# Changing a minibinder against a DUF2116 family Zn-ribbon domain-containing protein

The target is a DUF2116 family Zn-ribbon domain-containing protein from Mucilaginibacter.

Target sequence: MIRLTPEENDRKCEECGKGLHGRIDQRFCNDLCRNDYNRKKRLFEKSIEPPFIRQVINVIRRNHKILERYNDGSDNRLVSRQELIERGFSFKFFTSIYQTQKGDIYHYVFDYGWLATESGKILLVRKIEQADI

Starting binder sequence: GEEPELTLVSRRPDRLEVRLRDADGYEVVFEFDAFKHLVEAYENGEKIAEFYVLFLGKNQFLVAAIGKGDYEDPALMRLLMFFLEVIRQEFYQ

Computed backbone of the complex, before any changes:
Amino acid sequence: MIRLTPEENDRKCEECGKGLHGRIDQRFCNDLCRNDYNRKKRLFEKSIEPPFIRQVINVIRRNHKILERYNDGSDNRLVSRQELIERGFSFKFFTSIYQTQKGDIYHYVFDYGWLATESGKILLVRKIEQADI
Amino acid sequence: GEEPELTLVSRRPDRLEVRLRDADGYEVVFEFDAFKHLVEAYENGEKIAEFYVLFLGKNQFLVAAIGKGDYEDPALMRLLMFFLEVIRQEFYQ
């Protein structure tokens, strides 16, 4: 539950950002702002996918395939960062993040994940729940 | 694990800008541009990171760190994770 409400005495128009001085339920300073806001909302609902979407998906697929090769159904593995780089792994591309109570950050491509350890090696893990869509 | 303090900077149908401050006092301003699928992160007005964020379904974002952003910085990633949940609730529920 995340609230995005301004303070009661600092209300602003949701389109132009000017201060609002009317009723507490006022969202826009005038009809032009309301109409512009609604027009933009409709355009957002029809937005075009970014030009890089296929390329990003392809990198994610490659990352998944690379990590899959290390999973033989046994324990988690430690692999050098350089080895993963040489195989074409891209650490900047992921589908989810999992933060442990200790503050460690695992990055995942669906069900396969990685953690940079203190030794500099990368711990490879699998967590099927991270692939839930 | 205390939730960061969130201050709304601006909200439009295609954009969201918030300031997040964690318990240690680390502060980042995030801006999401829904048409570009772009998240930018700023410290003291200086852009420190960029991410493409794509919606893959109800529970997943596809995140691609762009340029020099420090995707391994735990403090930045914790705040990013929180902001991604804000985006999901505001734009993709």

All structures and binding outcomes here are computed predictions, untested by experiment.

## 1. L54Q

Q: Leu54, on binder strand 5, rests against the target's Ile53. Is the L54Q mutant predicted to bind better than its parent, the starting sequence?

A: No, it is predicted to be a poorer binder, and the parent sequence stays. No reliable bound arrangement emerges, but a polar amide probably makes a poor partner for isoleucine.

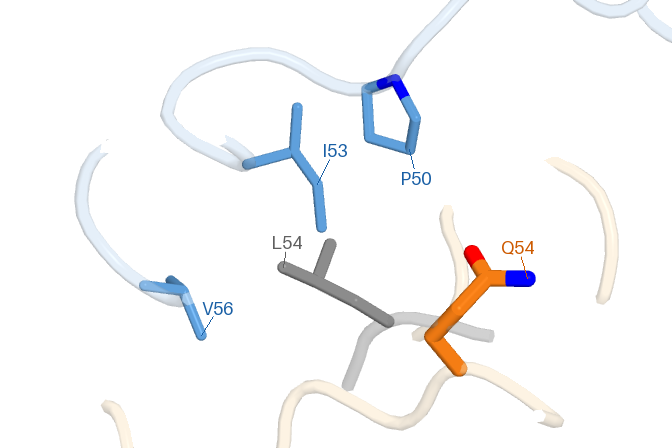
L54Q beside target Pro50, Ile53 and Val56, with the old side chain gray, the new one orange and target residues blue. Throughout, dashed lines are the polar contacts of just the one model drawn; the discussion ignores those that don't recur across predictions.

## 2. L56K

Q: On the same strand, Leu56 touches the target's Phe110. Does L56K bring a gain in predicted affinity?

A: No, it reduces predicted affinity, so leucine stays. The mutant cannot be placed on the target with confidence. A charge beside the aromatic ring may cost more than it repays.

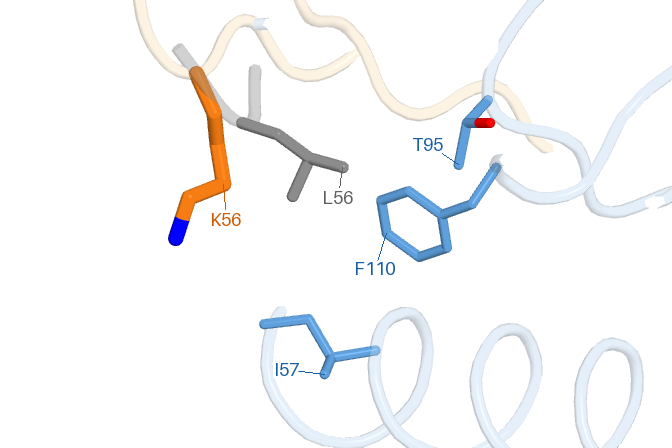
L56K with target Ile57, Thr95 and Phe110.

## 3. R12K

Q: Arg12, on binder strand 1, hydrogen-bonds to the backbone of target Glu15 and lies near the like-charged target Lys40. What does R12K do to predicted affinity?

A: It holds about steady, and the change is not kept. Lysine makes the same hydrogen bond, leans on Glu15 and retains the positive charge, which may explain the tie.

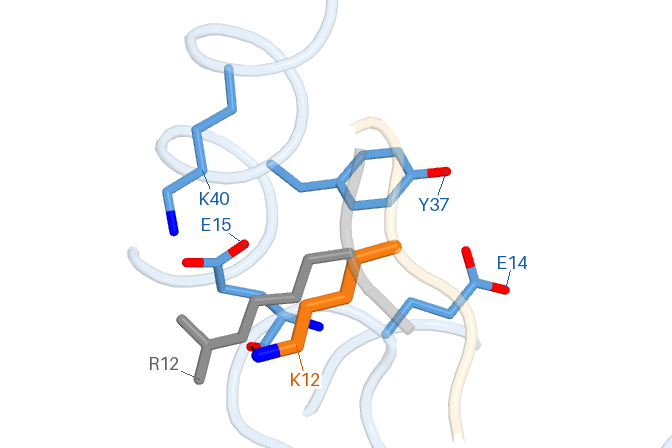
R12K with target Glu14, Glu15, Tyr37 and Lys40.

## 4. M77Q

Q: Met77, on binder helix 1, only grazes target Ile97, Ile105 and His107. If we introduce M77Q, does predicted binding go down?

A: No, it goes up in the prediction, and this mutant becomes the parent sequence. Gln77 sits against His107 and hydrogen-bonds to it, so a specific polar contact seems to beat a loose nonpolar one. Elsewhere, binder Arg19 gains a salt bridge to target Glu7, although some hydrogen bonds disappear.

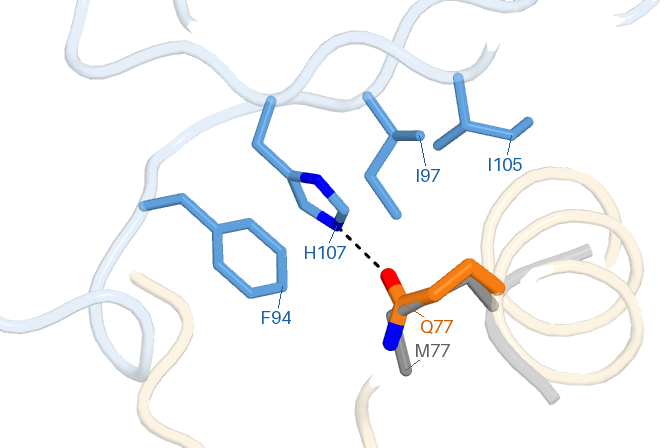
M77Q among target Phe94, Ile97, Ile105 and His107.

## 5. Q60S

Q: Gln60, on binder strand 6, hydrogen-bonds to target Thr95 and the backbone of target Gln130. Is Q60S tolerated without loss of predicted affinity?

A: No, the predicted loss is large, and we discard the change. With no dependable model of the complex, we can only suspect that serine is too short to bridge those partners.

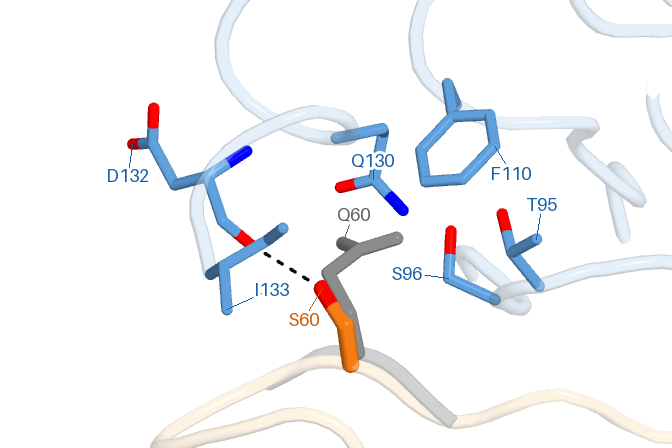
Q60S with target Thr95, Gln130, Asp132 and Ile133.

## 6. A65Q

Q: Ala65, also on strand 6, lies against target Lys92, and their backbones share a hydrogen bond. Does A65Q strengthen modelled binding?

A: No, modelled binding gets far weaker, so alanine stays. The binder's placement becomes uncertain. A long side chain may crowd the spot where the backbones meet.

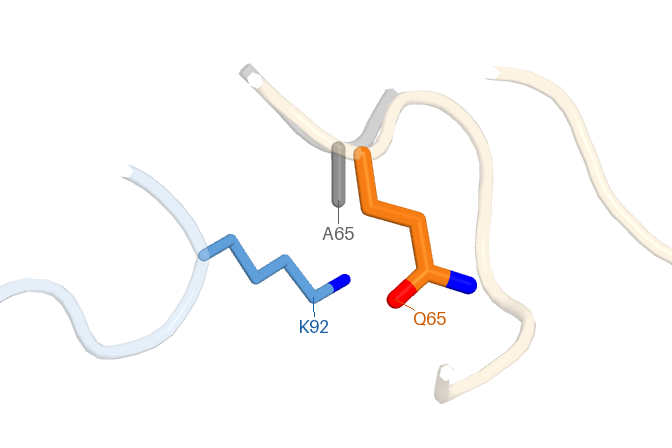
A65Q beside target Lys92.

## 7. Y52R

Q: Tyr52, on binder strand 5, meets the target's Phe52. Should we expect Y52R to bind better than the parent sequence?

A: No, it is a poorer binder in the prediction and is dropped. Arginine still reaches Phe52, but probably matches that ring less well than another aromatic does. Binder Leu56 and Leu80 also lose their contacts with target Phe110 and Ile97, respectively.

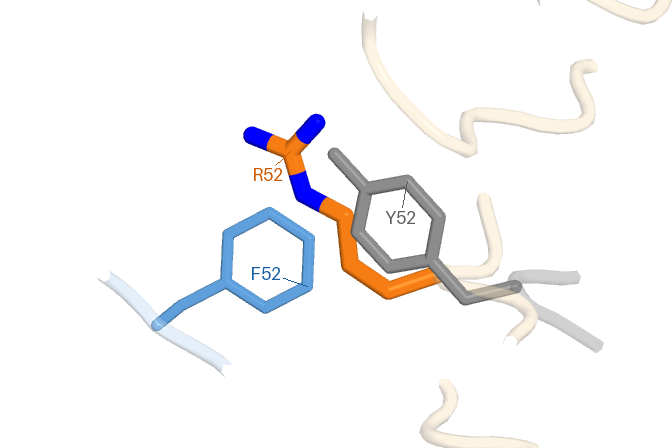
Y52R beside target Phe52.

## 8. D14Q

Q: Asp14, in a binder loop, just brushes target Lys40. Is D14Q an affinity-raising change in the prediction?

A: No, predicted affinity is essentially unchanged, and the parent sequence stands. Gln14 finds no lasting partner on the target, suggesting that this position contributes little.

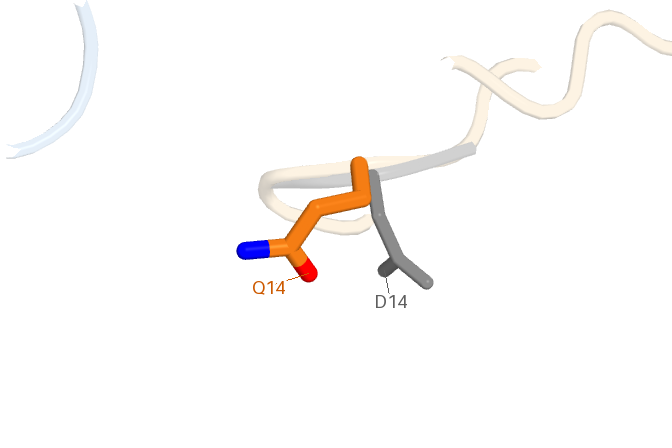
D14Q with the old binder laid onto the new pose and no target residue near enough to draw.

## 9. M81K

Q: Met81, on binder helix 1, lies across target Ile97, Tyr98 and Gln99. How does predicted affinity respond to M81K?

A: Predicted affinity rises, and M81K joins the parent sequence. Lys81 still touches Ile97 and Gln99, while binder Gln77 and Arg78 gain contacts with target Ile105 and Gly103, respectively. Lysine's carbon chain plausibly supplies the packing while its charged tip stays in water.

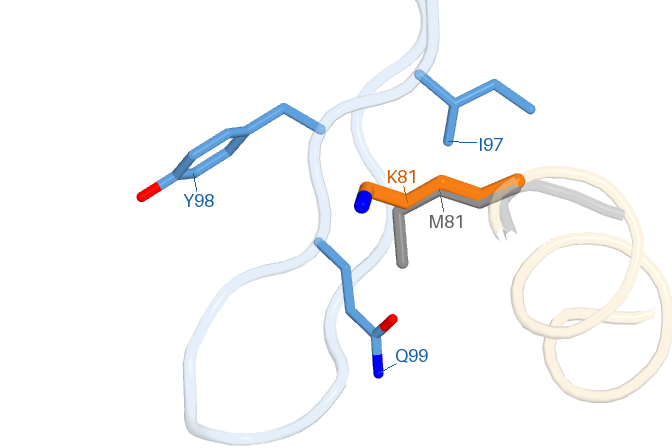
M81K with target Ile97, Tyr98 and Gln99.

## 10. A64F

Q: Ala64, on binder strand 6, sits against target Phe93. If we make A64F, does computed binding drop?

A: Yes, computed binding drops sharply, so we keep alanine. The new ring touches target Val56 and Phe93, but binder Phe35 loses target Phe44, and binder His37 and Tyr52 lose target Phe52. The added bulk may wedge the neighbouring surfaces apart.

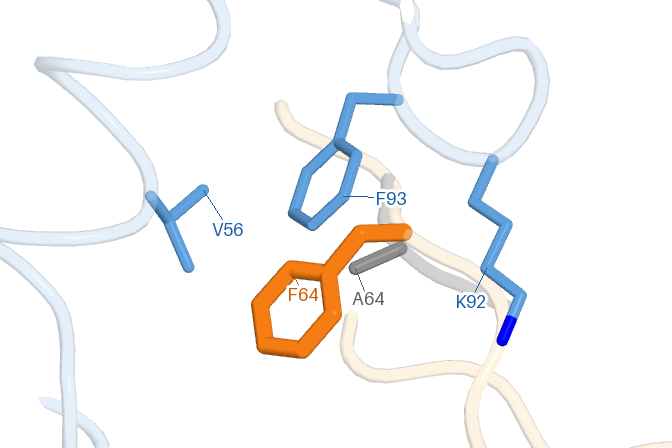
A64F with target Val56, Lys92 and Phe93.

## 11. R12H/A64Q

Q: Binder Arg12 touches target Glu15 and bonds to its backbone, while binder Ala64 meets target Phe93. Can we make R12H/A64Q without losing predicted affinity?

A: No, predicted affinity is lost, and neither change is kept. His12 has no stable target contact, and Gln64 touches target Val56 and Phe93. Crowding at 64 would fit the phenylalanine result, but the missing hydrogen bond at 12 could also matter.

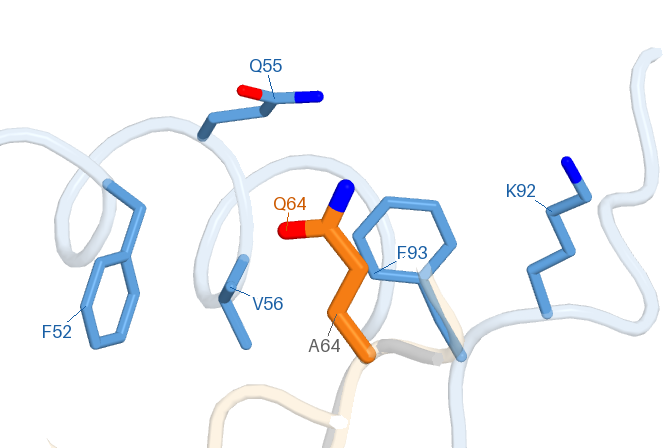
A64Q with target Phe52, Val56 and Phe93.

## 12. F35E/Q77I

Q: Phe35, in a binder loop, covers target Leu43 and Phe44. Binder Gln77 touches target Ile105 and hydrogen-bonds to target His107. Does F35E/Q77I strengthen predicted binding?

A: No, predicted binding weakens, and the pair is set aside. Glu35 makes no steady contact, while Ile77 meets target Ile97 and Ile105 but gives up His107. Either the abandoned nonpolar patch or the lost hydrogen bond could be responsible.

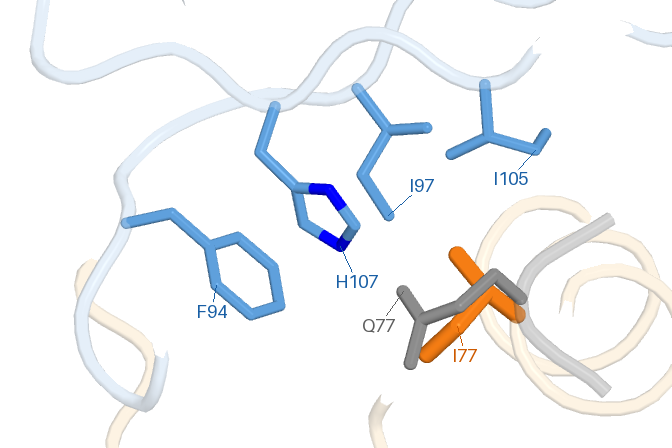
Q77I among target Phe94, Ile97, Ile105 and His107.

## 13. Q60N

Q: Binder Gln60 bonds to the target's Thr95 and Gln130 backbone, and now touches its Ala131 too. Is the Q60N mutant predicted to outperform the parent sequence?

A: Yes, it is the better predicted binder and becomes the parent sequence. Asn60 keeps those hydrogen bonds, adds another to the backbone of target Asp132, and nestles against target Thr95 and Ile133. Given serine's result, the amide seems to matter, and it may fit better on a shorter stem.

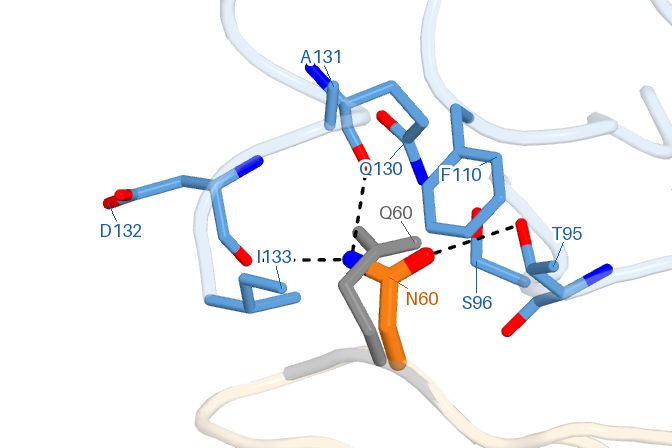
Q60N with target Thr95, Gln130, Ala131, Asp132 and Ile133.

## 14. T7K

Q: Thr7, on binder strand 1, contacts target Glu7. Does T7K yield a gain in computed affinity?

A: No, computed affinity is about the same, and threonine stays. Lys7 touches the glutamate but forms no salt bridge, so simply bringing opposite charges together appears insufficient here.

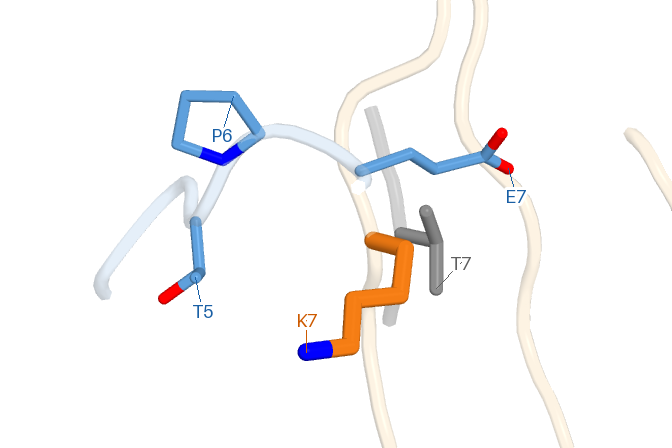
T7K with target Thr5, Pro6 and Glu7.

## 15. V9T/L84I

Q: Val9, on binder strand 1, scarcely reaches target Glu7, and Leu84, on helix 1, skims target Ile97. What happens to predicted affinity with V9T/L84I?

A: Predicted affinity falls steeply, and both changes are dropped. Thr9 now rests on Glu7, Ile84 remains marginal, and binder Lys58 loses target Asp132 and Ile133. The contacts at the changed positions do not explain so large a fall.

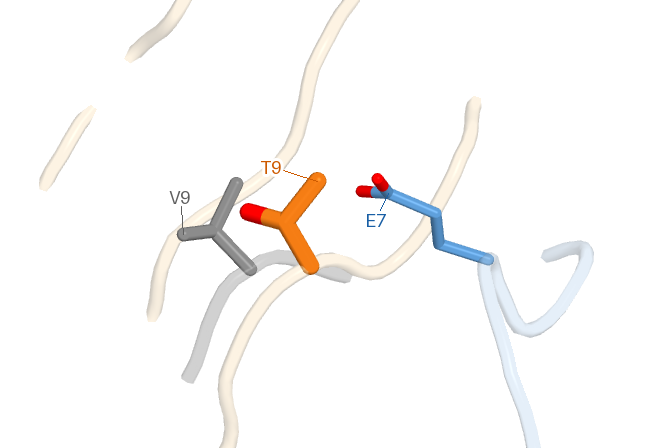
V9T beside target Glu7.

## 16. L80M

Q: Leu80, on binder helix 1, presses against target Ile97. If we introduce L80M, does modelled binding decline?

A: Yes, modelled binding declines greatly, so leucine stays. Met80 contacts target Phe94 instead, and distant contacts shift, with binder Leu8 losing target Leu4 and Thr5. Both side chains are hydrophobic, so leucine's branched shape may be what seats the helix.

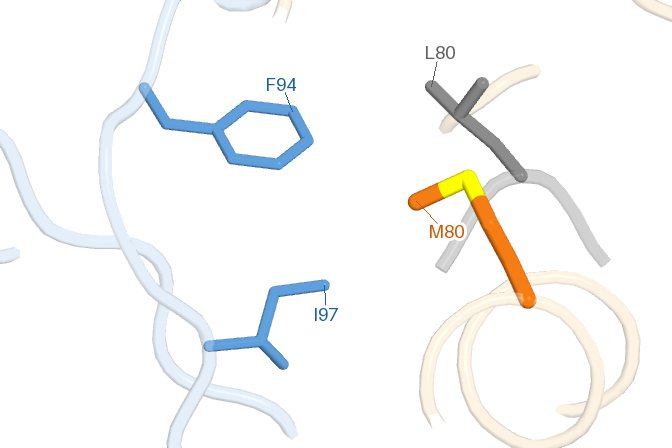
L80M with target Phe94 and Ile97.

## 17. A65L

Q: Binder Ala65 still touches target Lys92 and pairs with its backbone. Is A65L tolerated at no cost to predicted affinity?

A: No, much predicted affinity is lost, and the parent sequence stands. Leu65 preserves the local contacts, so these do not explain it. Farther off, binder Lys58 and Asn60 let go of target Asp132. As with glutamine, a longer side chain may disturb how the strand sits.

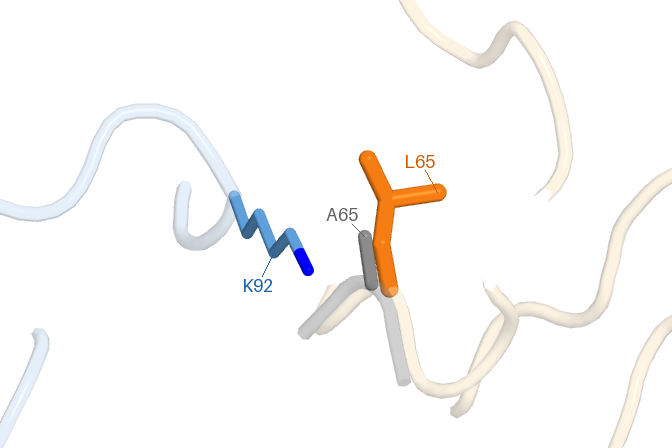
A65L beside target Lys92.

## 18. L54Y/A65V

Q: Binder Leu54 now touches target Pro50 and Ile53, and binder Ala65 pairs with target Lys92. Does L54Y/A65V strengthen predicted binding?

A: Yes, predicted binding strengthens, and both changes enter the parent sequence. Each residue keeps its partners, so the contacts offer no clear explanation, and neither change can take the credit alone. Tyrosine may provide a nonpolar face that glutamine lacks. Valine favors strands and is more compact than leucine or glutamine.

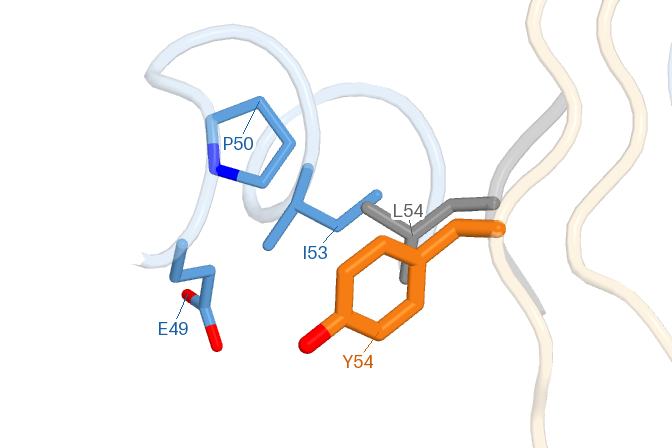
L54Y with target Glu49, Pro50 and Ile53.

## 19. H37F/E72Y

Q: His37, on binder strand 4, touches target Pro50 and Phe52. Glu72, in a binder loop, forms a salt bridge with target Arg81. Is H37F/E72Y expected to bind better than the parent sequence?

A: No, it is predicted to be a far poorer binder and is discarded. No trustworthy complex emerges. Tyrosine cannot make the salt bridge, which is a plausible cost, but the change at 37 may contribute too.

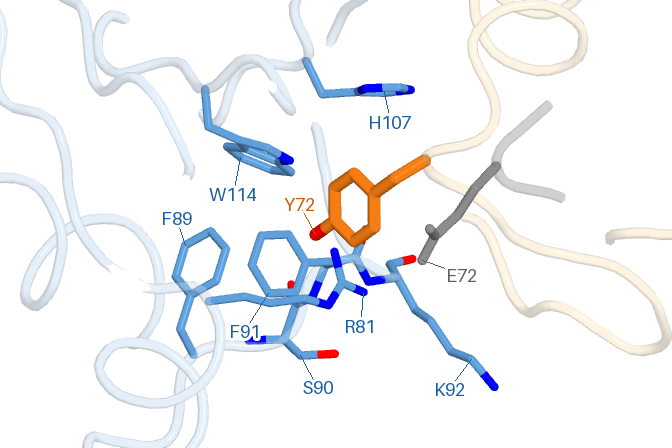
E72Y, with the mutant laid onto the parent's pose, near target Arg81, Phe91, Lys92 and His107.

## What does this target want from a binder?

The best design carries L54Y/Q60N/A65V/M77Q/M81K. It is predicted to bind far better than the starting sequence, with a confidently modelled interface.

Final binder sequence: GEEPELTLVSRRPDRLEVRLRDADGYEVVFEFDAFKHLVEAYENGEKIAEFYVYFLGKNNFLVAVIGKGDYEDPALQRLLKFFLEVIRQEFYQ

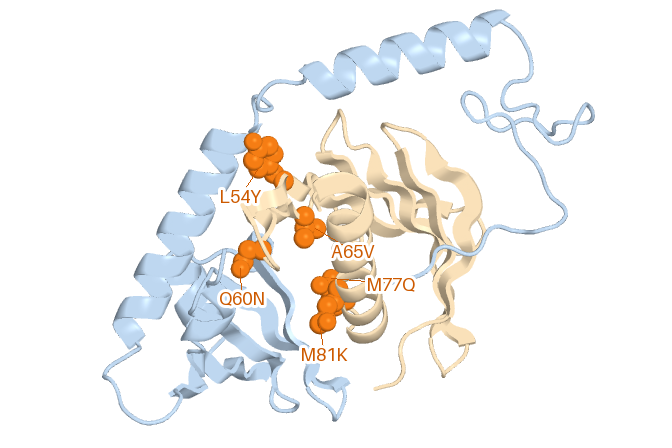
The whole final complex, with the target pale blue, the binder pale orange and side chains that differ from the start as orange spheres.

The predictions favor a binder that pairs backbone to backbone with the target. On strand 6, binder Phe61, Val63 and Val65 bond to target Thr95, Phe94 and Lys92, respectively, and on strand 1, binder Leu8 bonds to target Thr5 and Glu7. Compact side chains are favored at binder positions 64 and 65: alanine at 64, and alanine or valine at 65, with valine tested only alongside Tyr54.

Around this pairing, the predictions favor nonpolar or aromatic side chains over the target's hydrophobic patches. Binder Tyr52 covers target Phe52, binder Tyr54 covers target Pro50 and Ile53, binder Leu56 meets target Phe110, and binder Leu80 meets target Ile97. Binder Phe82 and Val86 also touch target Ile2, though no mutant tests them.

Polar side chains are favored at particular binder positions: asparagine at 60 to link target Thr95 with the backbone of the target's tail, glutamine at 77 for target His107, and lysine at 81 along target Ile97 and Gln99. Binder Phe35, His37 and Glu72 look worth preserving, although the evidence comes only from paired changes.

The predictions argue against long or bulky side chains at binder positions 64 and 65, serine at 60, methionine at 80, and flexible polar or charged replacements at 52, 54 and 56. The single changes at 7, 12 and 14 make little predicted difference, while V9T/L84I shows that even mild-looking changes at the margins can carry a large predicted cost.